The surface this binder covers on its target, a DUF1318 domain-containing protein from Dissulfuribacter thermophilus, is mostly helical. It mixes patches of leucine, isoleucine and valine with lysine, arginine and glutamine side chains.

Target sequence: MFFVGMNYSAFAVDPIKEAKARMLKRIPAILELKQKGIVGENNRGFLELIRQDKRAKKLVDDENRDRRIIYAFISKQQGVSIDVVERLRAKQIRHKARPGEWLQDQTGRWYKKR

Starting minibinder, 92 residues: MSKKELEIDEEAIDFQIELILLEFSTIIKRYKKAGPNKEEYLEALEEAADGALDAAKEILKIAKENGVPEKIRKYLAKQIDVIEKAYEKAKQ

Predicted starting complex, target first:
Amino acid sequence: MFFVGMNYSAFAVDPIKEAKARMLKRIPAILELKQKGIVGENNRGFLELIRQDKRAKKLVDDENRDRRIIYAFISKQQGVSIDVVERLRAKQIRHKARPGEWLQDQTGRWYKKR
Amino acid sequence: MSKKELEIDEEAIDFQIELILLEFSTIIKRYKKAGPNKEEYLEALEEAADGALDAAKEILKIAKENGVPEKIRKYLAKQIDVIEKAYEKAKQ
């Protein structure tokens, strides 16, 4: 965790820092799409379209690319499978979701959080 | 730090804390699943807890220095307590 700000002595660019920065900037747009029921959170810690929306698809694809970068990094640094990281993040997301947001349970069924 | 780094809002702070908690949770899960080798991972668990606490306390320090609302600072303090308690429970 603290290593997120650690010096990458050989590099001028920090891909993890870049991915986090992009994800941070997307948060308001993601929250809006969740409120509209356009996107939901699956059980592996990724966004999915609940309704077809061409504008939202690009945002979903871009966000998921960055999430995968973060999950892969944590997986490598902690010596756990990426599946474990993804499922833990999905659990964290389900816990913090607002009522009415679309979530996916462990069997793959979509539901709205109460 | 630059002026841009000092402009912190609630969503940025919450996002950083969520990532700290995710990383710590993965280490706890590895520790609990180590079975008979559990004690070989105790030092790594302690280092991870120390790192998580240091990161969370640094965020709280920056939040105080930049006048972040008390509600957010209390949320941060609560997350520090969550980390400490999770570490103590995992050692059992």
């Amino acid at each position: 965790m603290f290593f997120v700000g650690m010096n990458y002595s050989a590099f001028a660019v920090d891909p993890i820092k870049e991915a986090k920065a992009r994800m941070l900037k997307r948060i308001p747009a993601i929250l809006e799409l969740k409120q509209k029921g356009i996107v939901g959170e699956n059980n592996r810690g990724f966004l999915e379209l609940i309704r077809q929306d061409k504008r939202a698809k690009k945002l979903v694809d871009d966000e998921n690319r960055d999430r995968r970068i973060i999950y892969a990094f944590i997986s490598k640094q902690q010596g756990v499978s990426i599946d474990v990281v993804e499922r833990l993040r999905a659990k964290q997301i389900r816990h913090k979701a607002r009522p009415g947001e679309w979530l996916q349970d462990q069997t793959g069924r979509w539901y709205k959080k109460r | 730090m630059s002026k841009k780094e000092l402009e912190i809002d609630e969503e940025a702070i919450d996002f950083q804390i969520e990532l700290i908690l995710l990383e710590f949770s993965t280490i706890i899960k590895r520790y609990k699943k180590a079975g008979p080798n559990k004690e070989e991972y105790l030092e790594a668990l302690e280092e991870a807890a120390d790192g998580a606490l240091d990161a969370a306390k640094e965020i709280l320090k920056i939040a105080k220095e930049n006048g972040v609302p008390e509600k957010i600072r209390k949320y941060l303090a609560k997350q520090i307590d969550v980390i400490e308690k999770a570490y103590e429970k995992a050692k059992q």

Every structure here was predicted, and every verdict on binding was computed from those models rather than measured. The starting design met the target mainly through its first helix. Each mutant was made from the best design so far, and all mutations were in the binder.

The first mutant was Phe15→Leu, in helix 1, where the ring lay against the target's Lys20, Met23, Leu24 and Ile27. The mutation likely disfavored complex formation, and strongly so. No reliable placement of the binder emerged. Leucine is also hydrophobic, so the patch probably needed the reach and broad face of the ring.

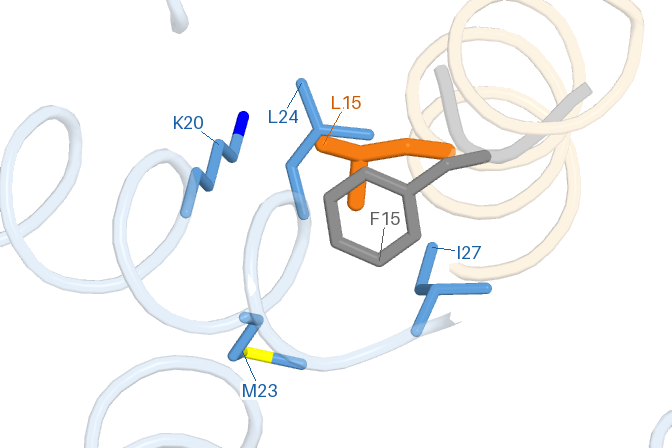
Phe15→Leu laid onto the earlier pose, with the old side chain gray, the new one orange, and target Lys20, Met23, Leu24 and Ile27 blue. These views use one predicted model apiece and draw its polar contacts as dashes; the text goes by what most predictions agree on, which may be fewer bonds.

Glu23→Asp shortened a helix 1 residue that only grazed the target's Ile74 and Gln78. Predicted affinity, with the starting design as reference, decreased sharply. The model could not settle on a complex, and such faint contacts hardly explain the loss. Aspartate keeps the charge, so its shorter reach or poorer helix-forming tendency may have mattered.

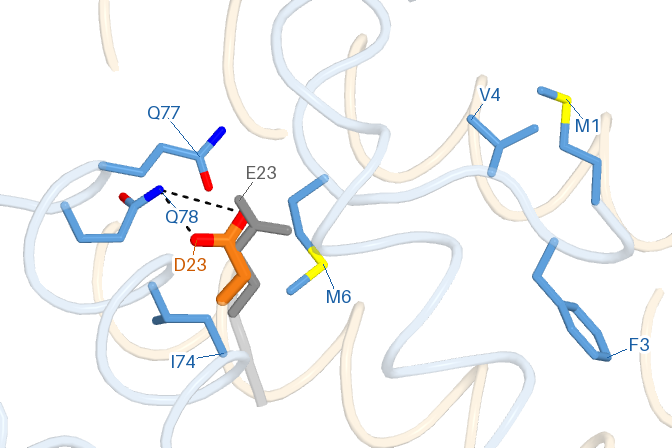
Glu23→Asp, with target residues including Phe3, Val4, Ile74 and Gln78.

Ala12→Met enlarged a helix 1 side chain that rested on the target's Leu24. Computed binding went down a long way. The binder's position became uncertain, perhaps because the helix passed too close to the target to accommodate a long side chain.

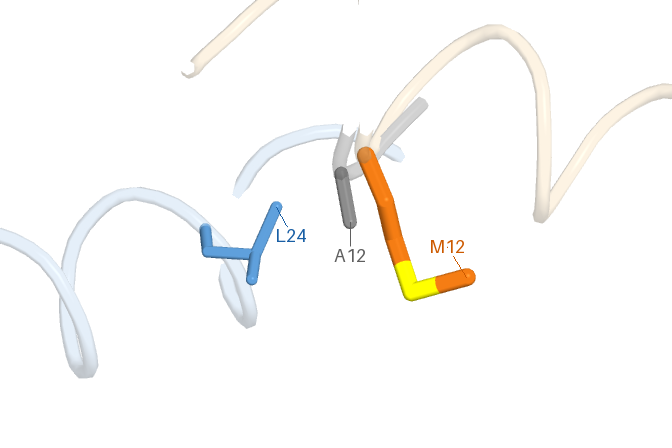
Ala12→Met laid onto the earlier pose, beside target Leu24.

Glu11→Gln/Leu22→Ala changed two helix 1 residues. Glu11 touched the target's Ile27, while Leu22 sat among its Ile74, Val85, Leu88 and Arg89. In this mutant, the binder's predicted hold on the target was weaker. There was no dependable complex to inspect. Trimming leucine plausibly left a hydrophobic gap, although the two mutations were not separated.

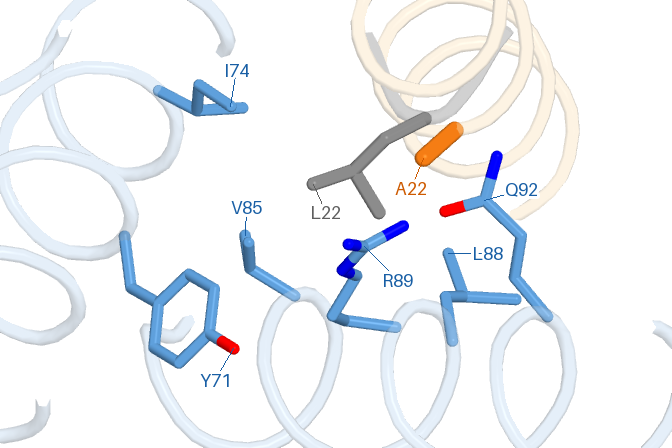
Leu22→Ala laid onto the earlier pose, with target residues including Ile74, Val85, Leu88 and Arg89.

Thr26→Leu, further along helix 1, replaced a residue facing the target's Ile74, Val85 and Leu88. Between this mutant and the starting design, the predicted advantage went to the starting design. The mutant was not docked with confidence. Leucine suits nonpolar neighbors chemically, so its length or shape was the likelier problem.

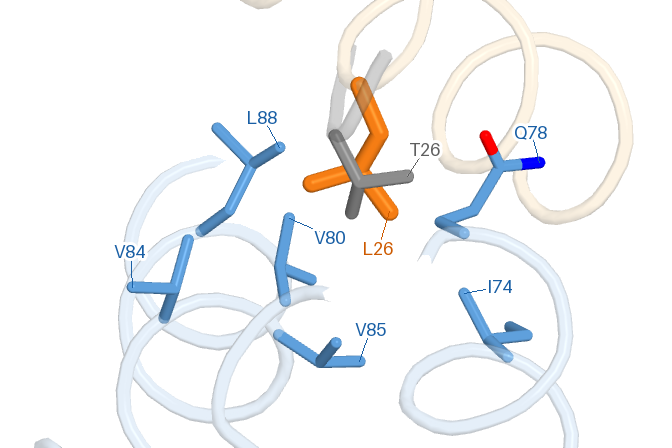
Thr26→Leu, with target residues including Ile74, Val80, Val85 and Leu88.

Next came Glu18→Trp/Ile27→Tyr, both in helix 1. Glu18 formed salt bridges with the target's Arg89 and Lys96 and a backbone hydrogen bond to its Gln92, while Ile27 leaned on target Gln78. The pair likely disfavored complex formation by a wide margin. No clear binding mode remained. The bulky rings may have crowded the interface, but neither could be blamed individually.

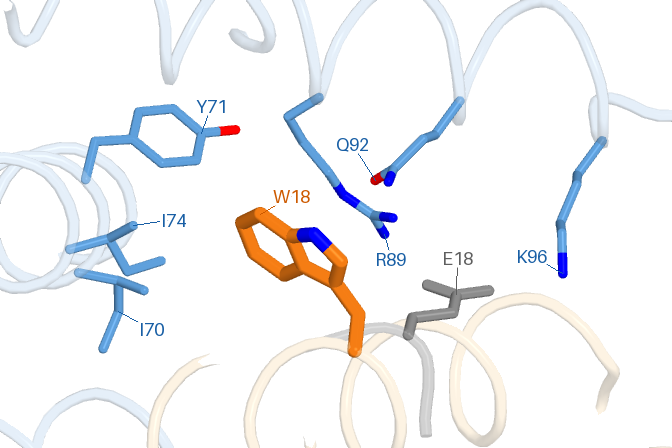
Glu18→Trp, with target residues including Tyr71, Arg89, Gln92 and Lys96.

Glu18→Thr changed that salt-bridging glutamate alone. Relative to the starting design, expected affinity fell steeply. Without a trustworthy structure, the cause stayed open. The charge was gone, but threonine also branches at its beta carbon, which can strain a helix or crowd neighbors near the backbone.

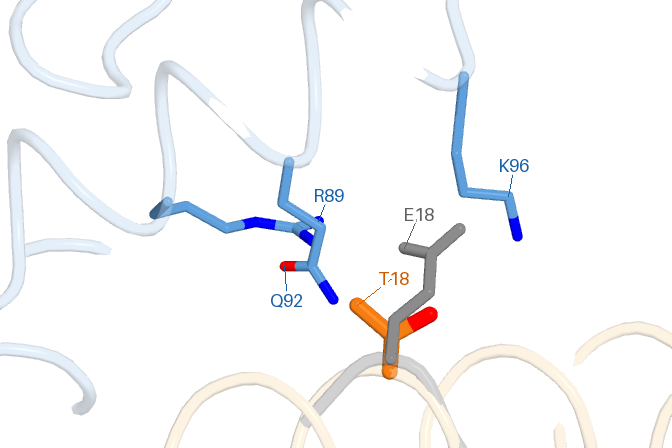
Glu18→Thr laid onto the earlier pose, with target Arg89, Gln92 and Lys96.

Glu11→Met/Ala52→Ser altered the glutamate beside the target's Ile27 and a helix 2 alanine that had no consistent partner on the target. Modelled binding went down, and the starting design stayed in place. The arrangement of the chains was uncertain, so contacts could not show which mutation was responsible.

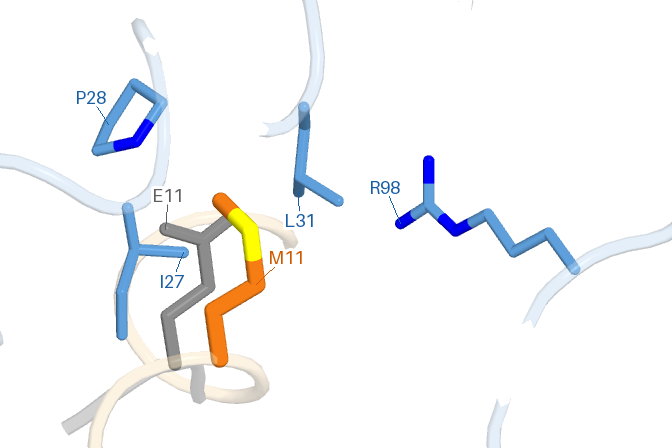
Glu11→Met, with target Ile27, Pro28, Leu31 and Arg98.

Thr26→Val returned to the threonine facing the target's Ile74, Val85 and Leu88. The binder's predicted hold was stronger, and this mutant became the best design so far. Valine kept those neighbors and added target Gln78 and Val80, though the binder's Leu22 lost touch with target Val85. Valine has nearly the shape of threonine, with a methyl in place of the hydroxyl. It probably matched this nonpolar patch without the extra length of leucine.

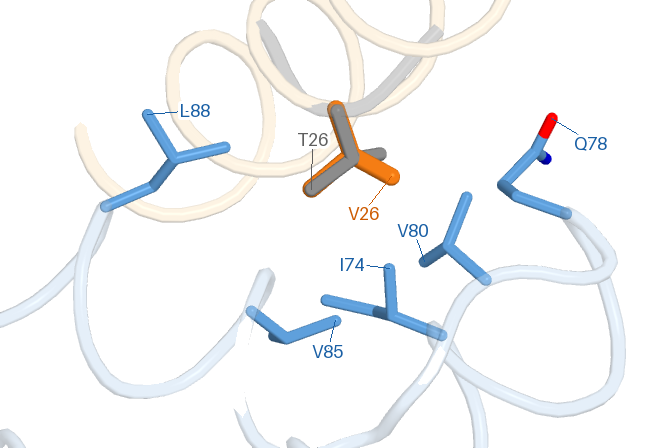
Thr26→Val, with target Ile74, Gln78, Val80, Val85 and Leu88.

Leu22→Ile/Glu23→Lys was made with Val26 in place. In that design, Leu22 contacted the target's Ile74, Leu88 and Arg89, and Glu23 hydrogen-bonded to its Gln78. The computed advantage lay heavily with the best design so far. The mutant had no convincing placement. Moving the branch at position 22 could have spoiled the packing, and reversing the charge at 23 could have upset the polar contact; either might have sufficed.

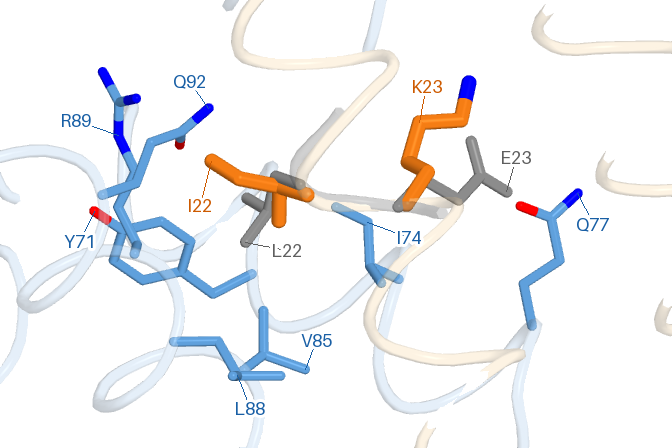
Leu22→Ile/Glu23→Lys laid onto the earlier pose, with target residues including Ile74, Gln77, Leu88 and Arg89.

Ala12→Gly removed the methyl group resting on the target's Leu24. This likely favored complex formation, and it was carried forward with Val26. Glycine only brushed that leucine, so no new contact explained the gain. Glycine usually destabilizes a helix, but together with the methionine result, this suggested that clearance mattered more here.

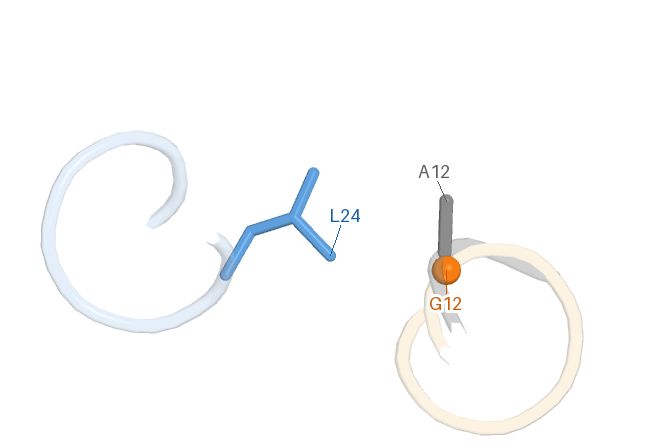
Ala12→Gly, beside target Leu24.

Glu18→Ser/Ala34→Ser replaced the glutamate bridging to the target's Arg89 and Lys96, along with a loop alanine that made no lasting target contact. Predicted binding went up, and both serines joined the best design so far. Ser18 gave up the salt bridges but hydrogen-bonded to target Arg89 and kept the backbone bond to target Gln92. Ser34 found no regular partner. The salt bridges thus appeared dispensable, and a small, unbranched residue may have fitted where threonine did not. However, neither serine was tested alone, and threonine had been tried in an earlier background.

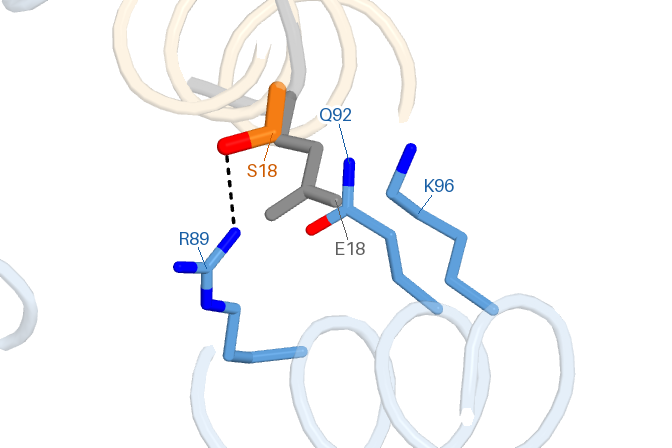
Glu18→Ser, with target Arg89, Gln92 and Lys96.

Leu6→Ile changed a loop residue in glancing contact with the target's Asn7. The binder's modelled hold was about the same, and Leu6 was retained. Isoleucine made no persistent contact, consistent with a peripheral position that contributed little.

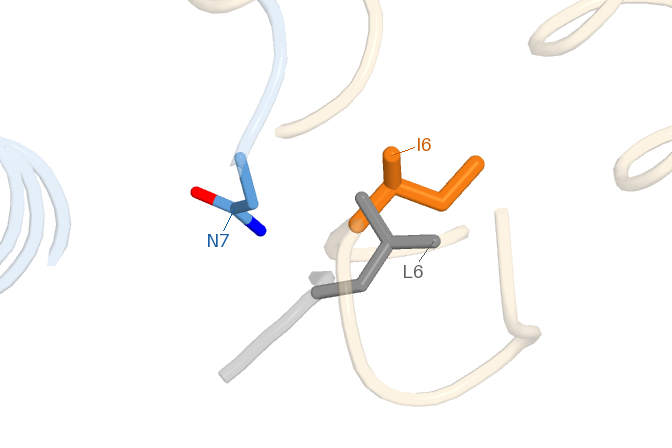
Leu6→Ile, with target Asn7.

Ala52→Glu altered the helix 2 alanine, which by now lay against the target's Phe3. The predicted comparison went decisively to the best design so far. Glutamate did not keep that contact, and the binder shifted. Its Ile20 left target Gly5, and its Glu23 lost both target Phe3 and a hydrogen bond to the backbone of target Val4, although binder Lys29 gained contact with target Leu88. A larger, charged group was probably a poor neighbor for the phenyl ring.

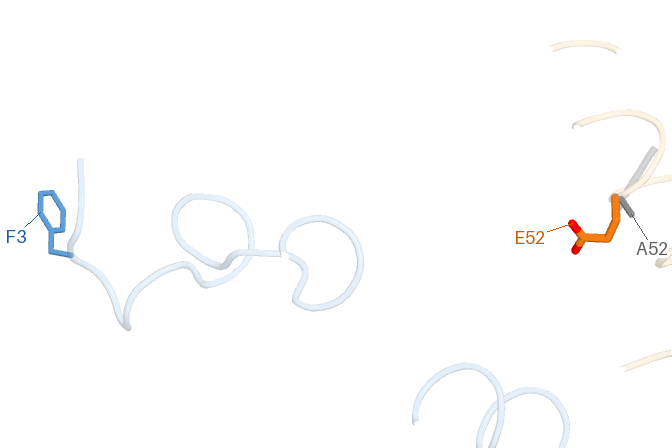
Ala52→Glu, with target Phe3.

Arg30→Ser shortened a residue late in helix 1 that hydrogen-bonded to the backbone of the target's Gln78 and lay along its Val80. The mutation likely made complex formation much less favorable. Serine scarcely reached that valine, and the binder moved. Its Glu11 gained a salt bridge with target Arg98, but its Ile20 and Glu23 lost their contacts with the target's N-terminal loop. The long arginine presumably anchored this end of the helix.

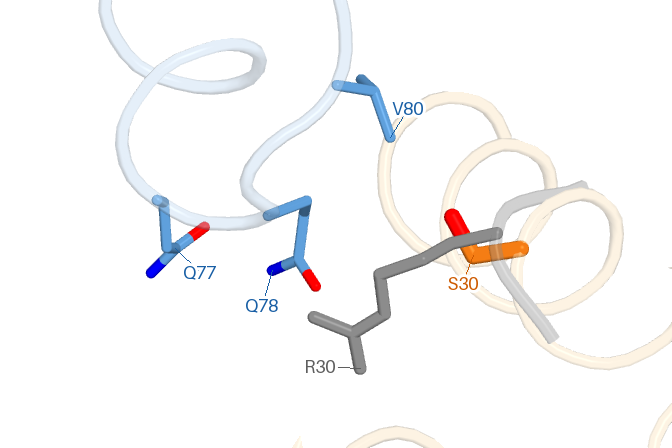
Arg30→Ser, with target Gln77, Gln78 and Val80.

Leu22→Ile/Val26→Tyr changed neighbors one helical turn apart. Both touched the target's Ile74 and Leu88, with Leu22 also meeting its Arg89 and Val26 its Gln78, Val80 and Val85. Against the best design so far, computed affinity decreased greatly. No credible complex was obtained. Tyrosine may have overfilled a site suited to valine, but Leu22→Ile had now appeared in two poorly rated pairs and could also have been responsible.

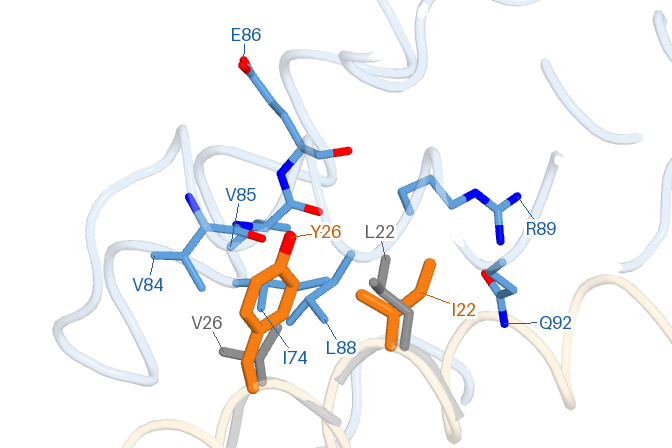
Leu22→Ile/Val26→Tyr laid onto the earlier pose, with target residues including Ile74, Val85, Leu88 and Arg89.

Leu19→Asp put a charge on a helix 1 position that pressed against the target's Lys20. Predicted binding dropped far below that of the best design so far, even though aspartate formed salt bridges with target Lys20 and Arg89. The binder's Ser18 switched its hydrogen bond from target Arg89 to Lys96, while binder Ile20 and Glu23 lost their packing against target Gly5 and Phe3, respectively. The new ion pairs probably could not repay the loss of nonpolar contact and the cost of stripping water from a carboxylate.

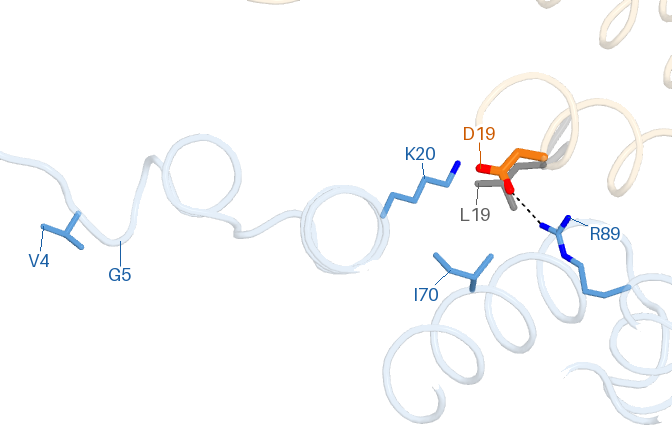
Leu19→Asp, with target residues including Gly5, Lys20 and Arg89.

The best design overall carried Ala12→Gly/Glu18→Ser/Thr26→Val/Ala34→Ser. It was predicted to bind far better than the start, with a confidently modelled interface.

Final sequence: MSKKELEIDEEGIDFQISLILLEFSVIIKRYKKSGPNKEEYLEALEEAADGALDAAKEILKIAKENGVPEKIRKYLAKQIDVIEKAYEKAKQ

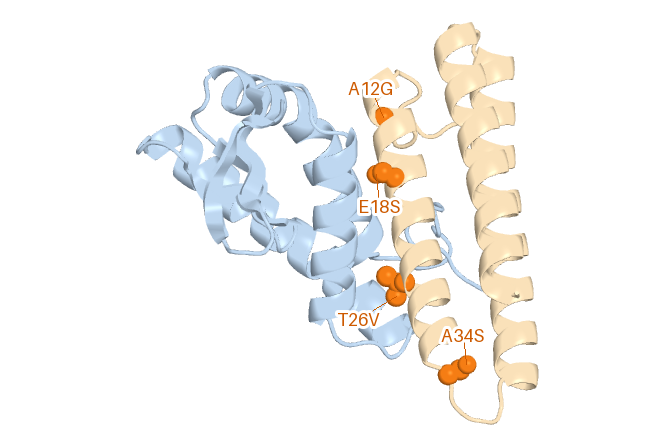
The final complex, with the target pale blue, the binder pale orange, and side chains that differ from the start as orange spheres.

For this target, the predictions favored a helix with closely fitted hydrophobic side chains: an aromatic ring at binder position 15, leucines at 19 and 22, and a compact valine at 26. Long polar residues completed the interface, with Glu23 reaching the target's Gln78 and Val4 backbone, and Arg30 reaching its Gln78 backbone. Small residues were preferred elsewhere: glycine at 12, alanine at 52 against target Phe3, and serine at 18, though that preference was seen only together with Ser34.

The predictions argued against added bulk at 12 or 26, threonine at 18, and shorter side chains at 15, 23 or 30. They also disfavored acidic residues at the packing positions 19 and 52, even where new salt bridges could form.